# Substitutions on a Helical Minibinder at a Tyrosine-Centred Helical Site

The most distinctive residue of this site is a tyrosine on a target helix. It presents an aromatic ring that can be packed against and a hydroxyl group that can hydrogen-bond. The target is the 2-thiouridine synthetase TtuA-like N-terminal LIM domain-containing protein, and the binder is a 65-residue helical minibinder. Structures and binding effects alike are computed here; none has been measured at the bench.

Target sequence: MRCHICGRKGAIFLPYLGKWLCEKHFLRMVRKRFGSNLRRFFKKGEALSLPKGKTLPEVVLRKLMEGKPFRFSRGRKVKADYLEKIANDILLSLFEGKFPKVTLKDKPLYNFRYEELKFFADLLGLKYEESYVRNELVEEVVKYKPGALFSLVGWFG

Starting binder sequence: MLTNEDIKEILKILKKLIREMKEKNGGKVSKETILHVAEIMLKLLIGDDDEDAEFIRRIMKRLLR

Predicted complex (target, then binder):
């Protein structure tokens, strides 16, 4: 169980990639993925309103936004919705016979798994309230095909 | 190619999806709507062009008769 980048002891397994990462390369991956999402979704200097709650995704979102080139004031609302939350919302809409309406451009955590947010927060010593949205069907889908939720969210987003 | 174990796991997921759809809609979900959502799930799990997808579709239609 070794980090696929550097060969040191793996700290977290990413099932959708089939790869282990050490703490250093996990943190690097988180920051790079988040930075990429920000560049796709927002413009430098844009006025952004961040959520103020204490849930894990909200705490991680605010932490990752530190030092970013935005004005944090009244402005475009940024949401802390993460992969499993969005997937659950999509499935609930489909179960009601409705076409899911998903906006990804206000959700820079959209492609982060809850476990990844939790590991990031724990490594940095952040305090948070647990908020995982449990859905047994989602869990079975991920167990069978670990990358499935990324595809689901991408298709409807 | 899907193994027998793959087919069993996919059908387990599809059966659970059908049950949850009926529960959420108070039993008032049409067969057509169930098949549509099941097709979305099947595409997500294995894709539309797989030969095994047609076999699984046939089983799903029988489960909904």
């Amino acid at each position: 169980m070794r980090c696929h980048i550097c060969g040191r002891k793996g700290a977290i397994f990413l099932p959708y990639l089939g790869k282990w990462l050490c703490e250093k390369h996990f943190l690097r991956m988180v920051r790079k993925r988040f930075g990429s999402n920000l560049r796709r979704f927002f413009k430098k200097g844009e006025a952004l309103s961040l959520p103020k709650g204490k849930t894990l995704p909200e705490v991680v979102l605010r932490k990752l936004m530190e030092g970013k080139p935005f004005r944090f004031s009244r402005g475009r609302k940024v949401k802390a919705d993460y992969l499993e939350k969005i997937a659950n919302d999509i499935l609930l809409s489909l179960f009601e016979g409705k076409f899911p309406k998903v906006t990804l451009k206000d959700k820079p955590l959209y492609n982060f798994r809850y476990e990844e947010l939790k590991f990031f927060a724990d490594l940095l010593g952040l305090k948070y309230e647990e908020s995982y949205v449990r859905n047994e069907l989602v869990e079975e889908v991920v167990k069978y095909k670990p990358g499935a939720l990324f595809s689901l969210v991408g298709w409807f987003g | 190619m899907l193994t027998n174990e793959d087919i069993k796991e996919i059908l387990k997921i599809l059966k659970k999806l059908i049950r949850e759809m009926k529960e959420k809609n108070g039993g008032k979900v049409s067969k057509e709507t169930i098949l549509h959502v099941a097709e979305i799930m099947l595409k997500l799990l294995i894709g539309d062009d797989d030969e095994d997808a047609e076999f699984i579709r046939r089983i799903m239609k029988r489960l909904l008769r």

The tyrosine is Tyr144 of the target. In the starting design, the binder's Asp6 hydrogen-bonds to it, while Glu9, Ile10, Ile13 and Leu45 pack around it. Beside it on the target stand two acids, Glu136 and Glu140, which form salt bridges with the binder's Lys16 and Lys12. At one end of the site, the target's Phe95 lies under the binder's Leu17, Glu20, Met21 and Lys24, and the side chain of Asn25 hydrogen-bonds to its backbone. At the other end, the binder's second helix covers the target's Ala148, Ser151, Leu152, Trp155 and Phe156. Each mutant below is compared with the baseline, meaning the best design so far.

## Asp6→Met + Met41→Tyr

Asp6, on the binder's first helix, hydrogen-bonds to and packs on the target's Tyr144. Met41, on the second helix, packs on the target's Val141. With both substitutions, the binder may well bind the target far less avidly, so the baseline stands. The model finds no placement it trusts, which leaves no new contacts to read. Methionine cannot replace the hydrogen bond of Asp6, a likely part of the loss, though the pair cannot be separated.

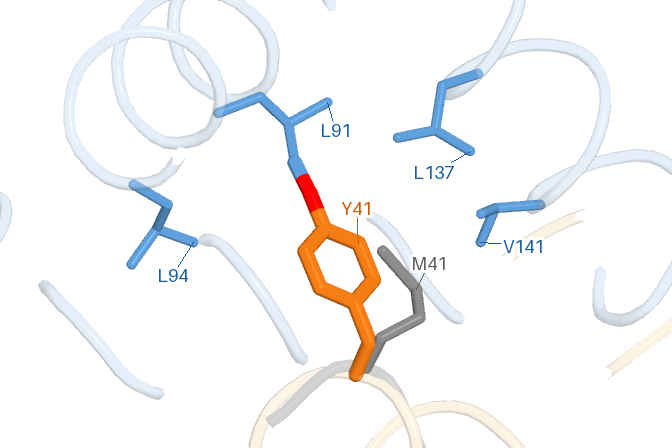
Close-up of Met41→Tyr near the target's Leu91, Leu94, Leu137 and Val141, with the old side chain gray, the new one orange and the target blue. Throughout, dashed lines are the polar contacts of just the one model drawn; the description keeps to bonds found in a majority of the models.

## Met41→Val + Ile46→Tyr

Met41 again starts from its packing on the target's Val141, while the binder's Ile46 only grazes Tyr144. Compared with the baseline, the double mutant is predicted to reduce affinity for the target greatly, and it is set aside. Its pose is too uncertain to show what either new side chain does. Valine is shorter than methionine and may reach Val141 less well, but the bulkier Tyr46 could equally be at fault.

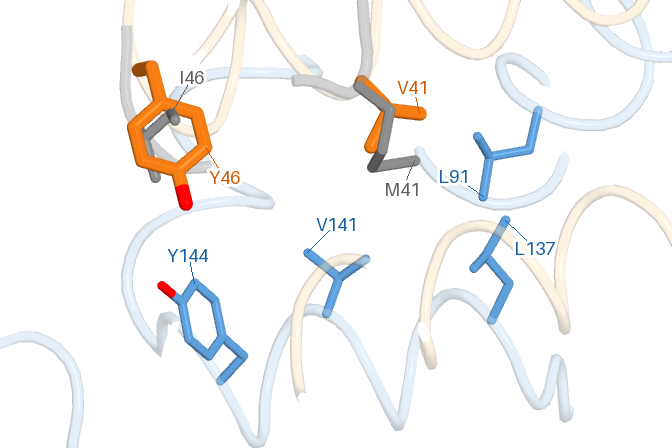
Close-up of Met41→Val and Ile46→Tyr near the target's Leu91, Leu137, Val141 and Tyr144.

## Leu44→Ile + Leu45→Ala

These neighbours sit mid-interface on the second helix. Leu44 packs on the target's Ala148, Ser151 and Leu152, and Leu45 on Tyr144; the backbone of each hydrogen-bonds to Lys145. The double mutant is predicted to be a much weaker binder than the baseline, which is kept. No dependable arrangement emerges for the new residues. Alanine offers Tyr144 much less surface than leucine, which may contribute, but the effect of Ile44 is not isolated.

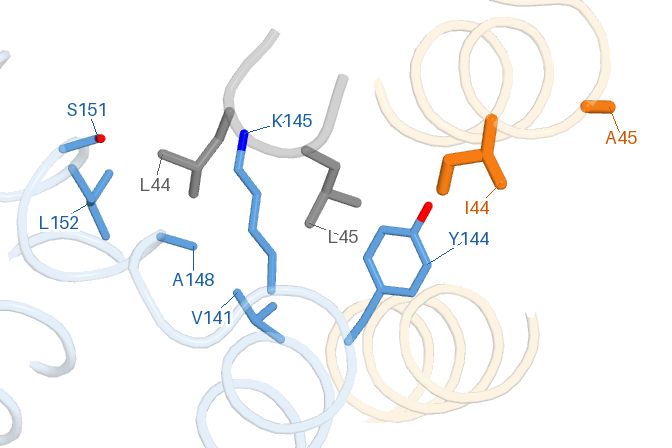
Close-up of Leu44→Ile and Leu45→Ala, laid onto the earlier design's pose, near the target's Val141, Tyr144, Lys145, Ala148, Ser151 and Leu152.

## Glu9→Met + Lys12→Tyr

On the first helix, Glu9 packs on the target's Tyr144 but lies close to the like-charged Glu140, with which Lys12 forms a salt bridge. Carrying both substitutions, the binder is expected to attach to the target less firmly, and the baseline remains. The model is unsure of the resulting pose. Removing the acid at position 9 might have eased a repulsion, so the loss of Lys12's positive charge is the likelier cost, though this remains an inference.

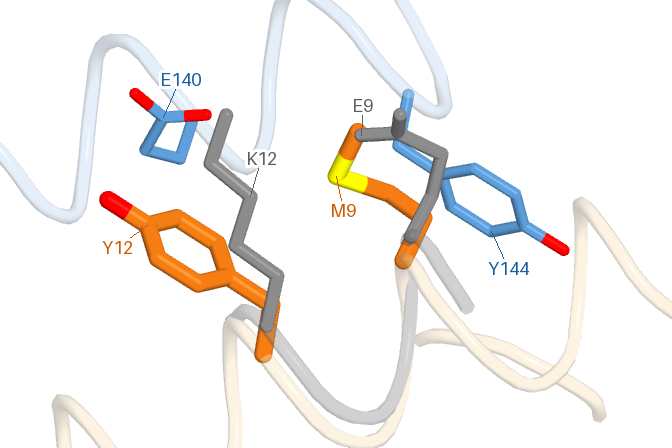
Close-up of Glu9→Met and Lys12→Tyr near the target's Glu140 and Tyr144.

## Leu17→Phe

Leu17, on the first helix, packs on the target's Phe95. The mutant is classed, by prediction, as strongly affinity-reducing, and the baseline does not change. Its binding pose is not resolved with any confidence. One aromatic ring might be expected to welcome another, but phenylalanine is larger than leucine, and the space here is probably too tight for it.

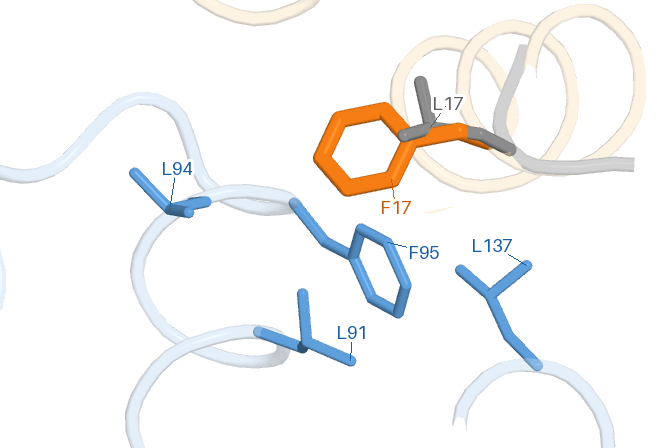
Close-up of Leu17→Phe near the target's Leu91, Leu94, Phe95 and Leu137.

## Leu2→Ile

Leu2 lies in the loop before the first helix and makes only marginal contact with the target's Tyr144. In the model, the Ile2 form of the binder grips the target less tightly, so leucine is retained. Once more the pose is uncertain. The two side chains are equally greasy and similar in size, and the slight original contact does not explain the result.

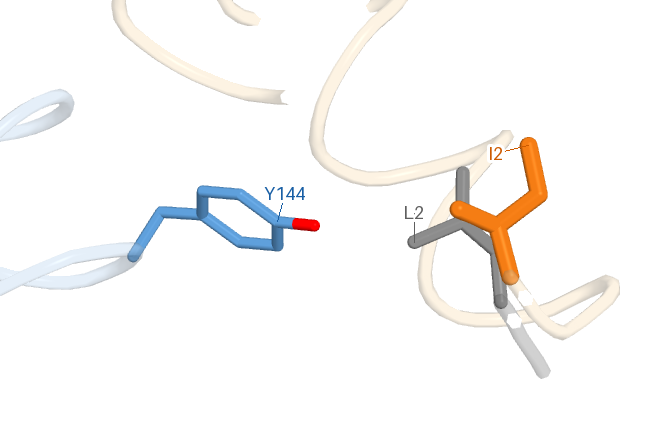
Close-up of Leu2→Ile near the target's Tyr144.

## Leu44→Tyr

Here Leu44, which packs on the target's Ala148, Ser151 and Leu152, is replaced alone. With tyrosine in its place, the binder may well bind the target far less avidly, and the baseline stands. No reliable contacts can be assigned to the new ring. Tyrosine is bulkier and more polar than leucine, and this closely packed spot probably has little room for it.

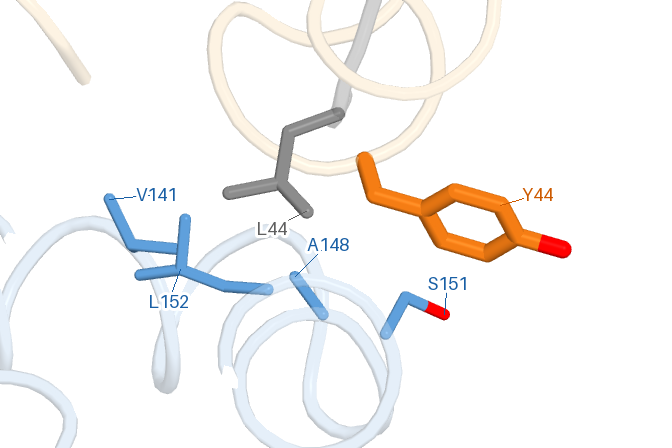
Close-up of Leu44→Tyr near the target's Val141, Ala148, Ser151 and Leu152.

## Met41→Glu + Leu44→Phe

Met41 packs on the target's Val141, and Leu44 on Ala148, Ser151 and Leu152. Compared with the baseline, this mutant is predicted to reduce affinity for the target severely; neither substitution is kept. The modelled complex is too doubtful to interpret in detail. A charged glutamate is a poor partner for the greasy Val141, and that may matter, but the larger Phe44 arrives with it.

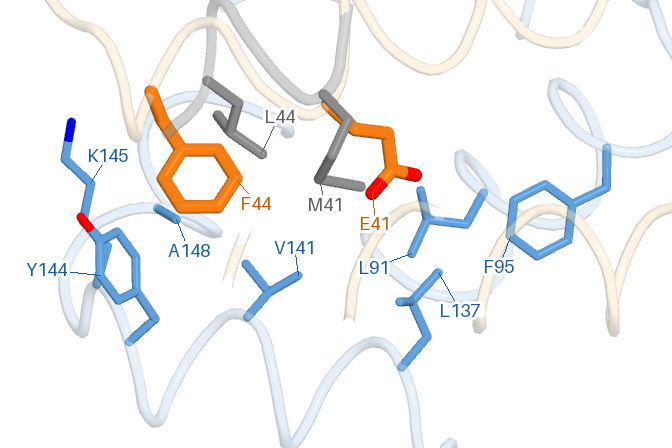
Close-up of Met41→Glu and Leu44→Phe, laid onto the earlier design's pose, near the target's Leu91, Phe95, Leu137, Val141, Tyr144, Lys145 and Ala148.

## Glu51→Asp

Glu51 is on the binder's third helix and has no steady contact with the target. The Asp51 variant is predicted to be a weaker binder than the baseline, which is unchanged. The model commits to no clear pose. The substitution keeps the negative charge and shortens the side chain slightly; nothing at the interface accounts for the drop.

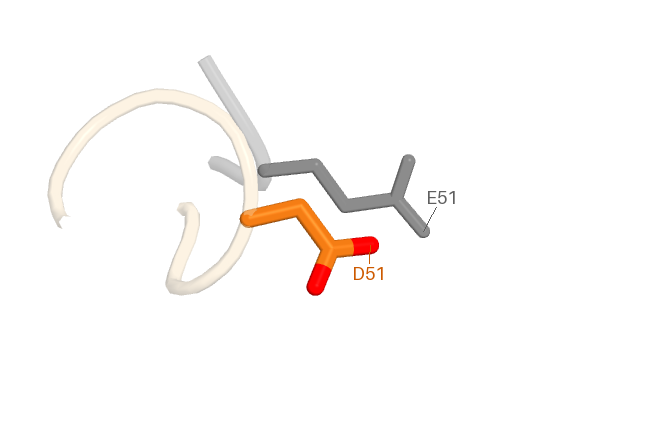
Close-up of Glu51→Asp, where no target residue is close enough to be drawn.

## Glu20→Gln

Glu20, on the first helix, packs on the target's Phe95. Carrying glutamine instead, the binder is predicted to attach to the target much more firmly, and this mutant becomes the new baseline. Gln20 keeps Phe95, adds packing on the target's Leu137 and hydrogen-bonds to Asn135. Nearby, the binder's Arg19 gains a salt bridge with Glu136, and Lys24 now packs on Leu92. A neutral amide probably suits this acid-bearing neighbourhood better than a second carboxylate.

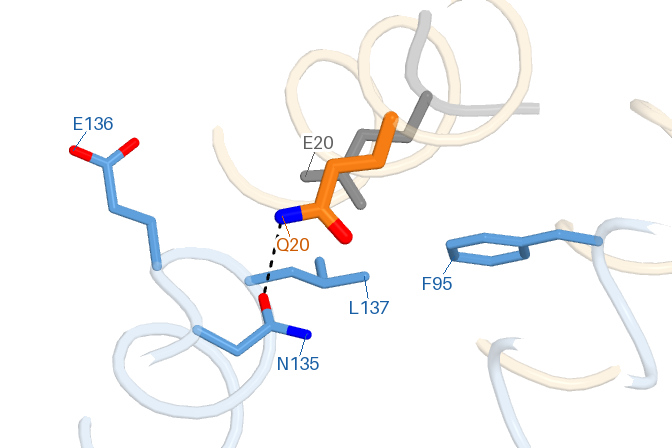
Close-up of Glu20→Gln near the target's Phe95, Asn135, Glu136 and Leu137.

## Met21→Tyr + Ile40→Trp

In the new baseline, Met21 packs on the target's Phe95, and Ile40, on the second helix, packs on Leu94 and Phe156. The double mutant is classed, by prediction, as strongly affinity-reducing, and the Gln20 design stays in place. Its pose cannot be trusted. Both substitutions add aromatic bulk, which the interface may be unable to absorb; which one does more harm is unknown.

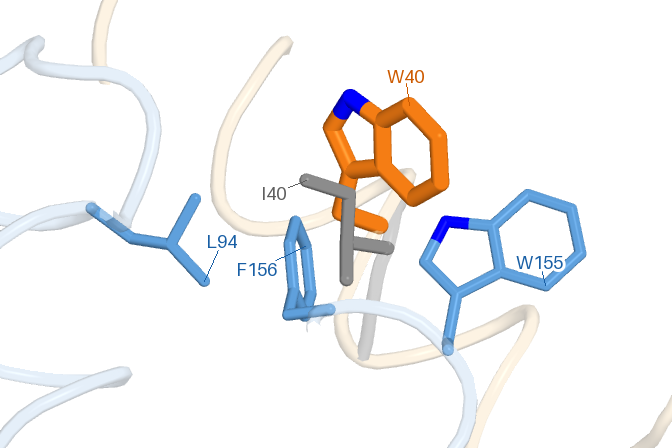
Close-up of Ile40→Trp near the target's Leu94, Trp155 and Phe156.

## Val37→Ile

Val37, on the second helix, packs on the target's Leu94 and Phe95. In the model, the Ile37 form of the binder grips the target far less tightly, so valine is kept. The new side chain has no well-defined position. Isoleucine is just one carbon larger and equally greasy; a close fit around valine is a plausible reason, though so large an effect is surprising.

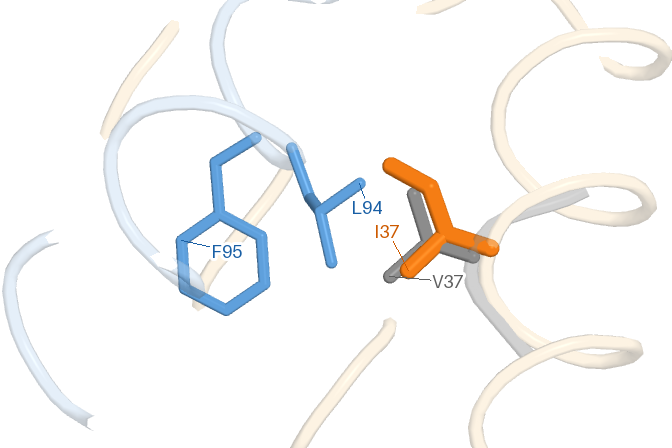
Close-up of Val37→Ile near the target's Leu94 and Phe95.

## Asp6→Gln + Ile40→Phe

Asp6 hydrogen-bonds to and packs on the target's Tyr144, while Ile40 packs on Leu94 and Phe156. With both substitutions, the binder may well bind the target less avidly, and the baseline is retained. This time the contacts are visible: Gln6 still packs on Tyr144 but without the hydrogen bond, while Phe40 keeps Leu94 and Phe156 and adds Leu152 and Trp155. The lost hydrogen bond may outweigh the extra packing, but the two effects are not separated.

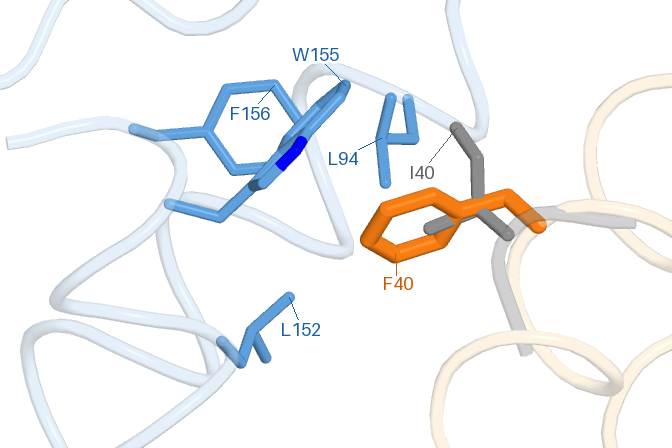
Close-up of Ile40→Phe near the target's Leu94, Leu152, Trp155 and Phe156.

## Lys16→Leu + Lys24→Arg

Both positions are on the first helix. Lys16 forms a salt bridge with the target's Glu136 and packs on Glu140, and Lys24 packs on Leu92. Compared with the baseline, this double mutant is predicted to enhance affinity for the target, and both substitutions are carried forward. Leu16 gives up the salt bridge but packs on Glu136, Leu137 and Glu140; Arg24 still packs on Leu92. Greasy contact with Leu137 may repay the lost charge pairing, although the share due to Arg24 is unknown.

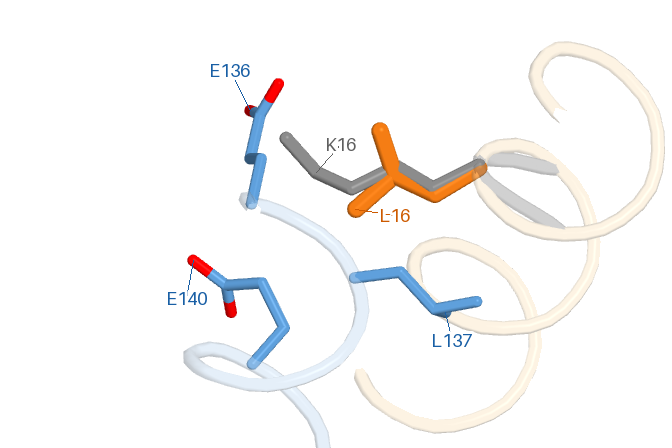
Close-up of Lys16→Leu near the target's Glu136, Leu137 and Glu140.

## Thr33→Phe

Thr33, on the second helix, lightly touches the target's Leu94, Phe95 and Gly97. The Phe33 variant is predicted to be a weaker binder than the baseline, which stands. Phe33 packs on Leu94 and Gly97, Val29 joins it on Gly97, and the backbone of Leu45 hydrogen-bonds to Lys145. However, Gln20 loses its hydrogen bond to Asn135 and its packing on Leu137, Arg24 leaves Leu92, and Lys12 comes near the like-charged Lys143. The bulky ring probably gains its contacts at the first helix's expense.

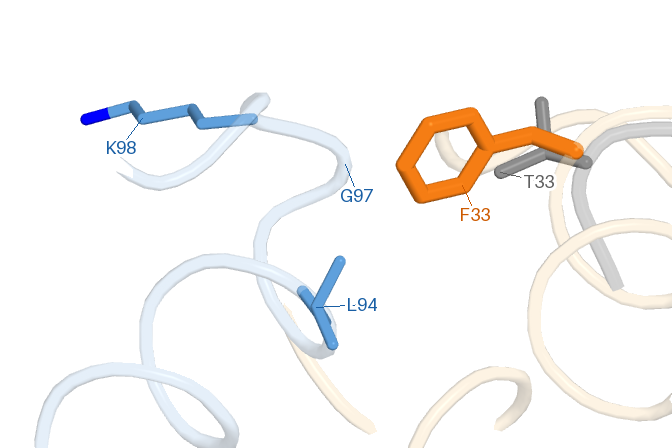
Close-up of Thr33→Phe, with the old binder laid onto the new pose, near the target's Leu94, Gly97 and Lys98.

## Leu45→Glu

Leu45 packs on the target's Tyr144. Carrying glutamate there, the binder is predicted to attach to the target much less firmly, and leucine remains. The model offers no pose worth reading closely. A charged side chain is a poor replacement for a greasy one against the tyrosine's ring, which is the likely reason.

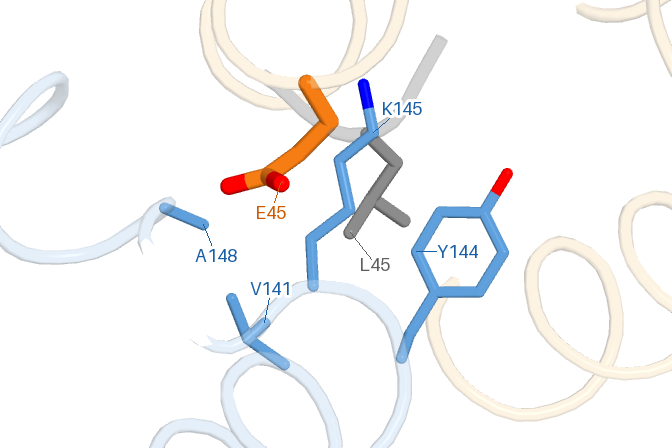
Close-up of Leu45→Glu near the target's Val141, Tyr144, Lys145 and Ala148.

## Leu17→Ala + Phe55→Glu

Leu17 now packs on the target's Phe95 and Leu137, while Phe55, on the third helix, has no steady target contact. The double mutant is classed, by prediction, as affinity-neutral, and the baseline is left as it was. Ala17 still touches Phe95 and Leu137, and Glu55 touches nothing on the target. Lys12 loses its packing on Glu140, Met41 its packing on Val141 and Leu44 its contact with Ser151. The smaller residue at position 17 seems tolerable, though an offsetting effect from Glu55 cannot be excluded.

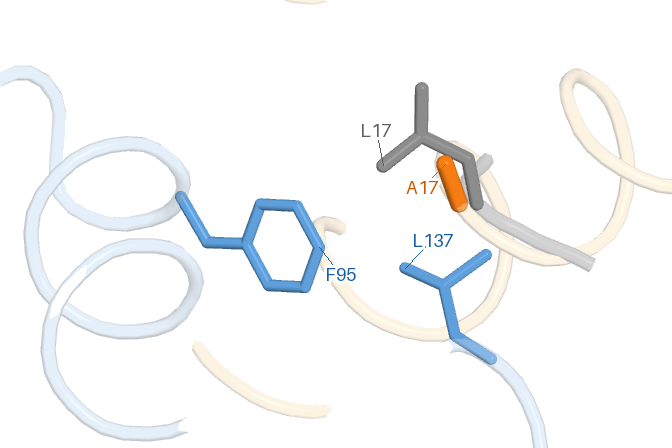
Close-up of Leu17→Ala near the target's Phe95 and Leu137.

## Leu17→Trp + Lys43→Trp

Leu17 packs on the target's Phe95 and Leu137, and Lys43, on the second helix, packs on Trp155. In the model, the double-tryptophan form of the binder grips the target far less tightly, and it is not adopted. Trp17 keeps both of its partners, and Trp43 adds Ser151 to Trp155. Elsewhere, Lys12 loses its packing on Glu140, Gln20 its packing on Leu137 and Val37 its contact with Leu94. The added bulk may disturb these neighbours, but the two tryptophans are not tested apart.

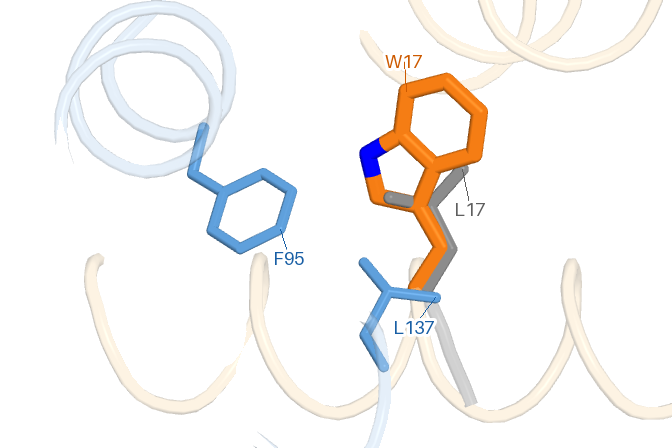
Close-up of Leu17→Trp near the target's Phe95 and Leu137.

## The Resulting Design

The best design by prediction carries Lys16→Leu, Glu20→Gln and Lys24→Arg, and is expected to bind much more strongly than the starting binder.

Final binder sequence: MLTNEDIKEILKILKLLIRQMKERNGGKVSKETILHVAEIMLKLLIGDDDEDAEFIRRIMKRLLR

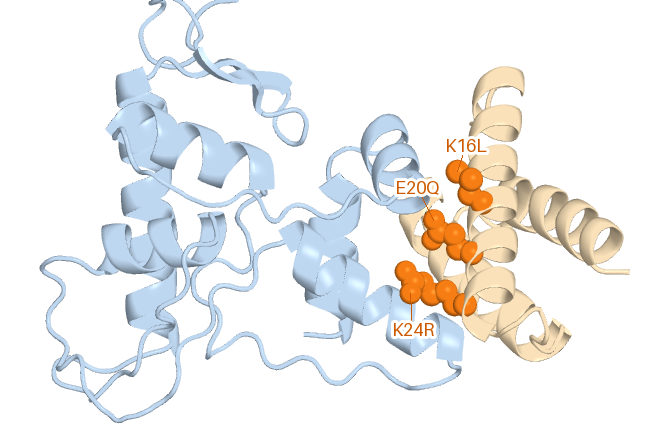
The whole final complex, with the target pale blue, the binder pale orange and the side chains that differ from the start shown as orange spheres.

## What This Target Wants from a Binder

The predictions favor two binder helices with distinct duties. On the first, position 20 gives the clearest lesson: a neutral glutamine that can reach Asn135, Phe95 and Leu137 is preferred to glutamate. Leucine at position 16 and arginine at position 24 are favored as a pair. The target's acids still appear to want positive partners, with Lys12 facing Glu140 and Arg19 facing Glu136. Asp6 supplies a hydrogen bond to Tyr144, and both mutants lacking it are predicted to be weaker, though each also carries a second change.

The second helix calls for greasy side chains of fitted size: valine at 37, leucine at 44 and leucine at 45. Isoleucine at 40 and methionine at 41 also look best among the residues tried, but their replacements were never tested alone.

The main thing to avoid is added bulk. Phenylalanine at 17 or 33 and tyrosine at 44 are each predicted to weaken binding on their own, even though the target's surface is rich in aromatic residues. A smaller side chain at 17 appears tolerable. A charge at 45, against Tyr144, is also disfavored. Finally, new contacts do not guarantee a gain: Phe33 acquires some while the first helix loses others. The losses predicted for Leu2→Ile and Glu51→Asp remain unexplained, so even quiet positions are best changed with care.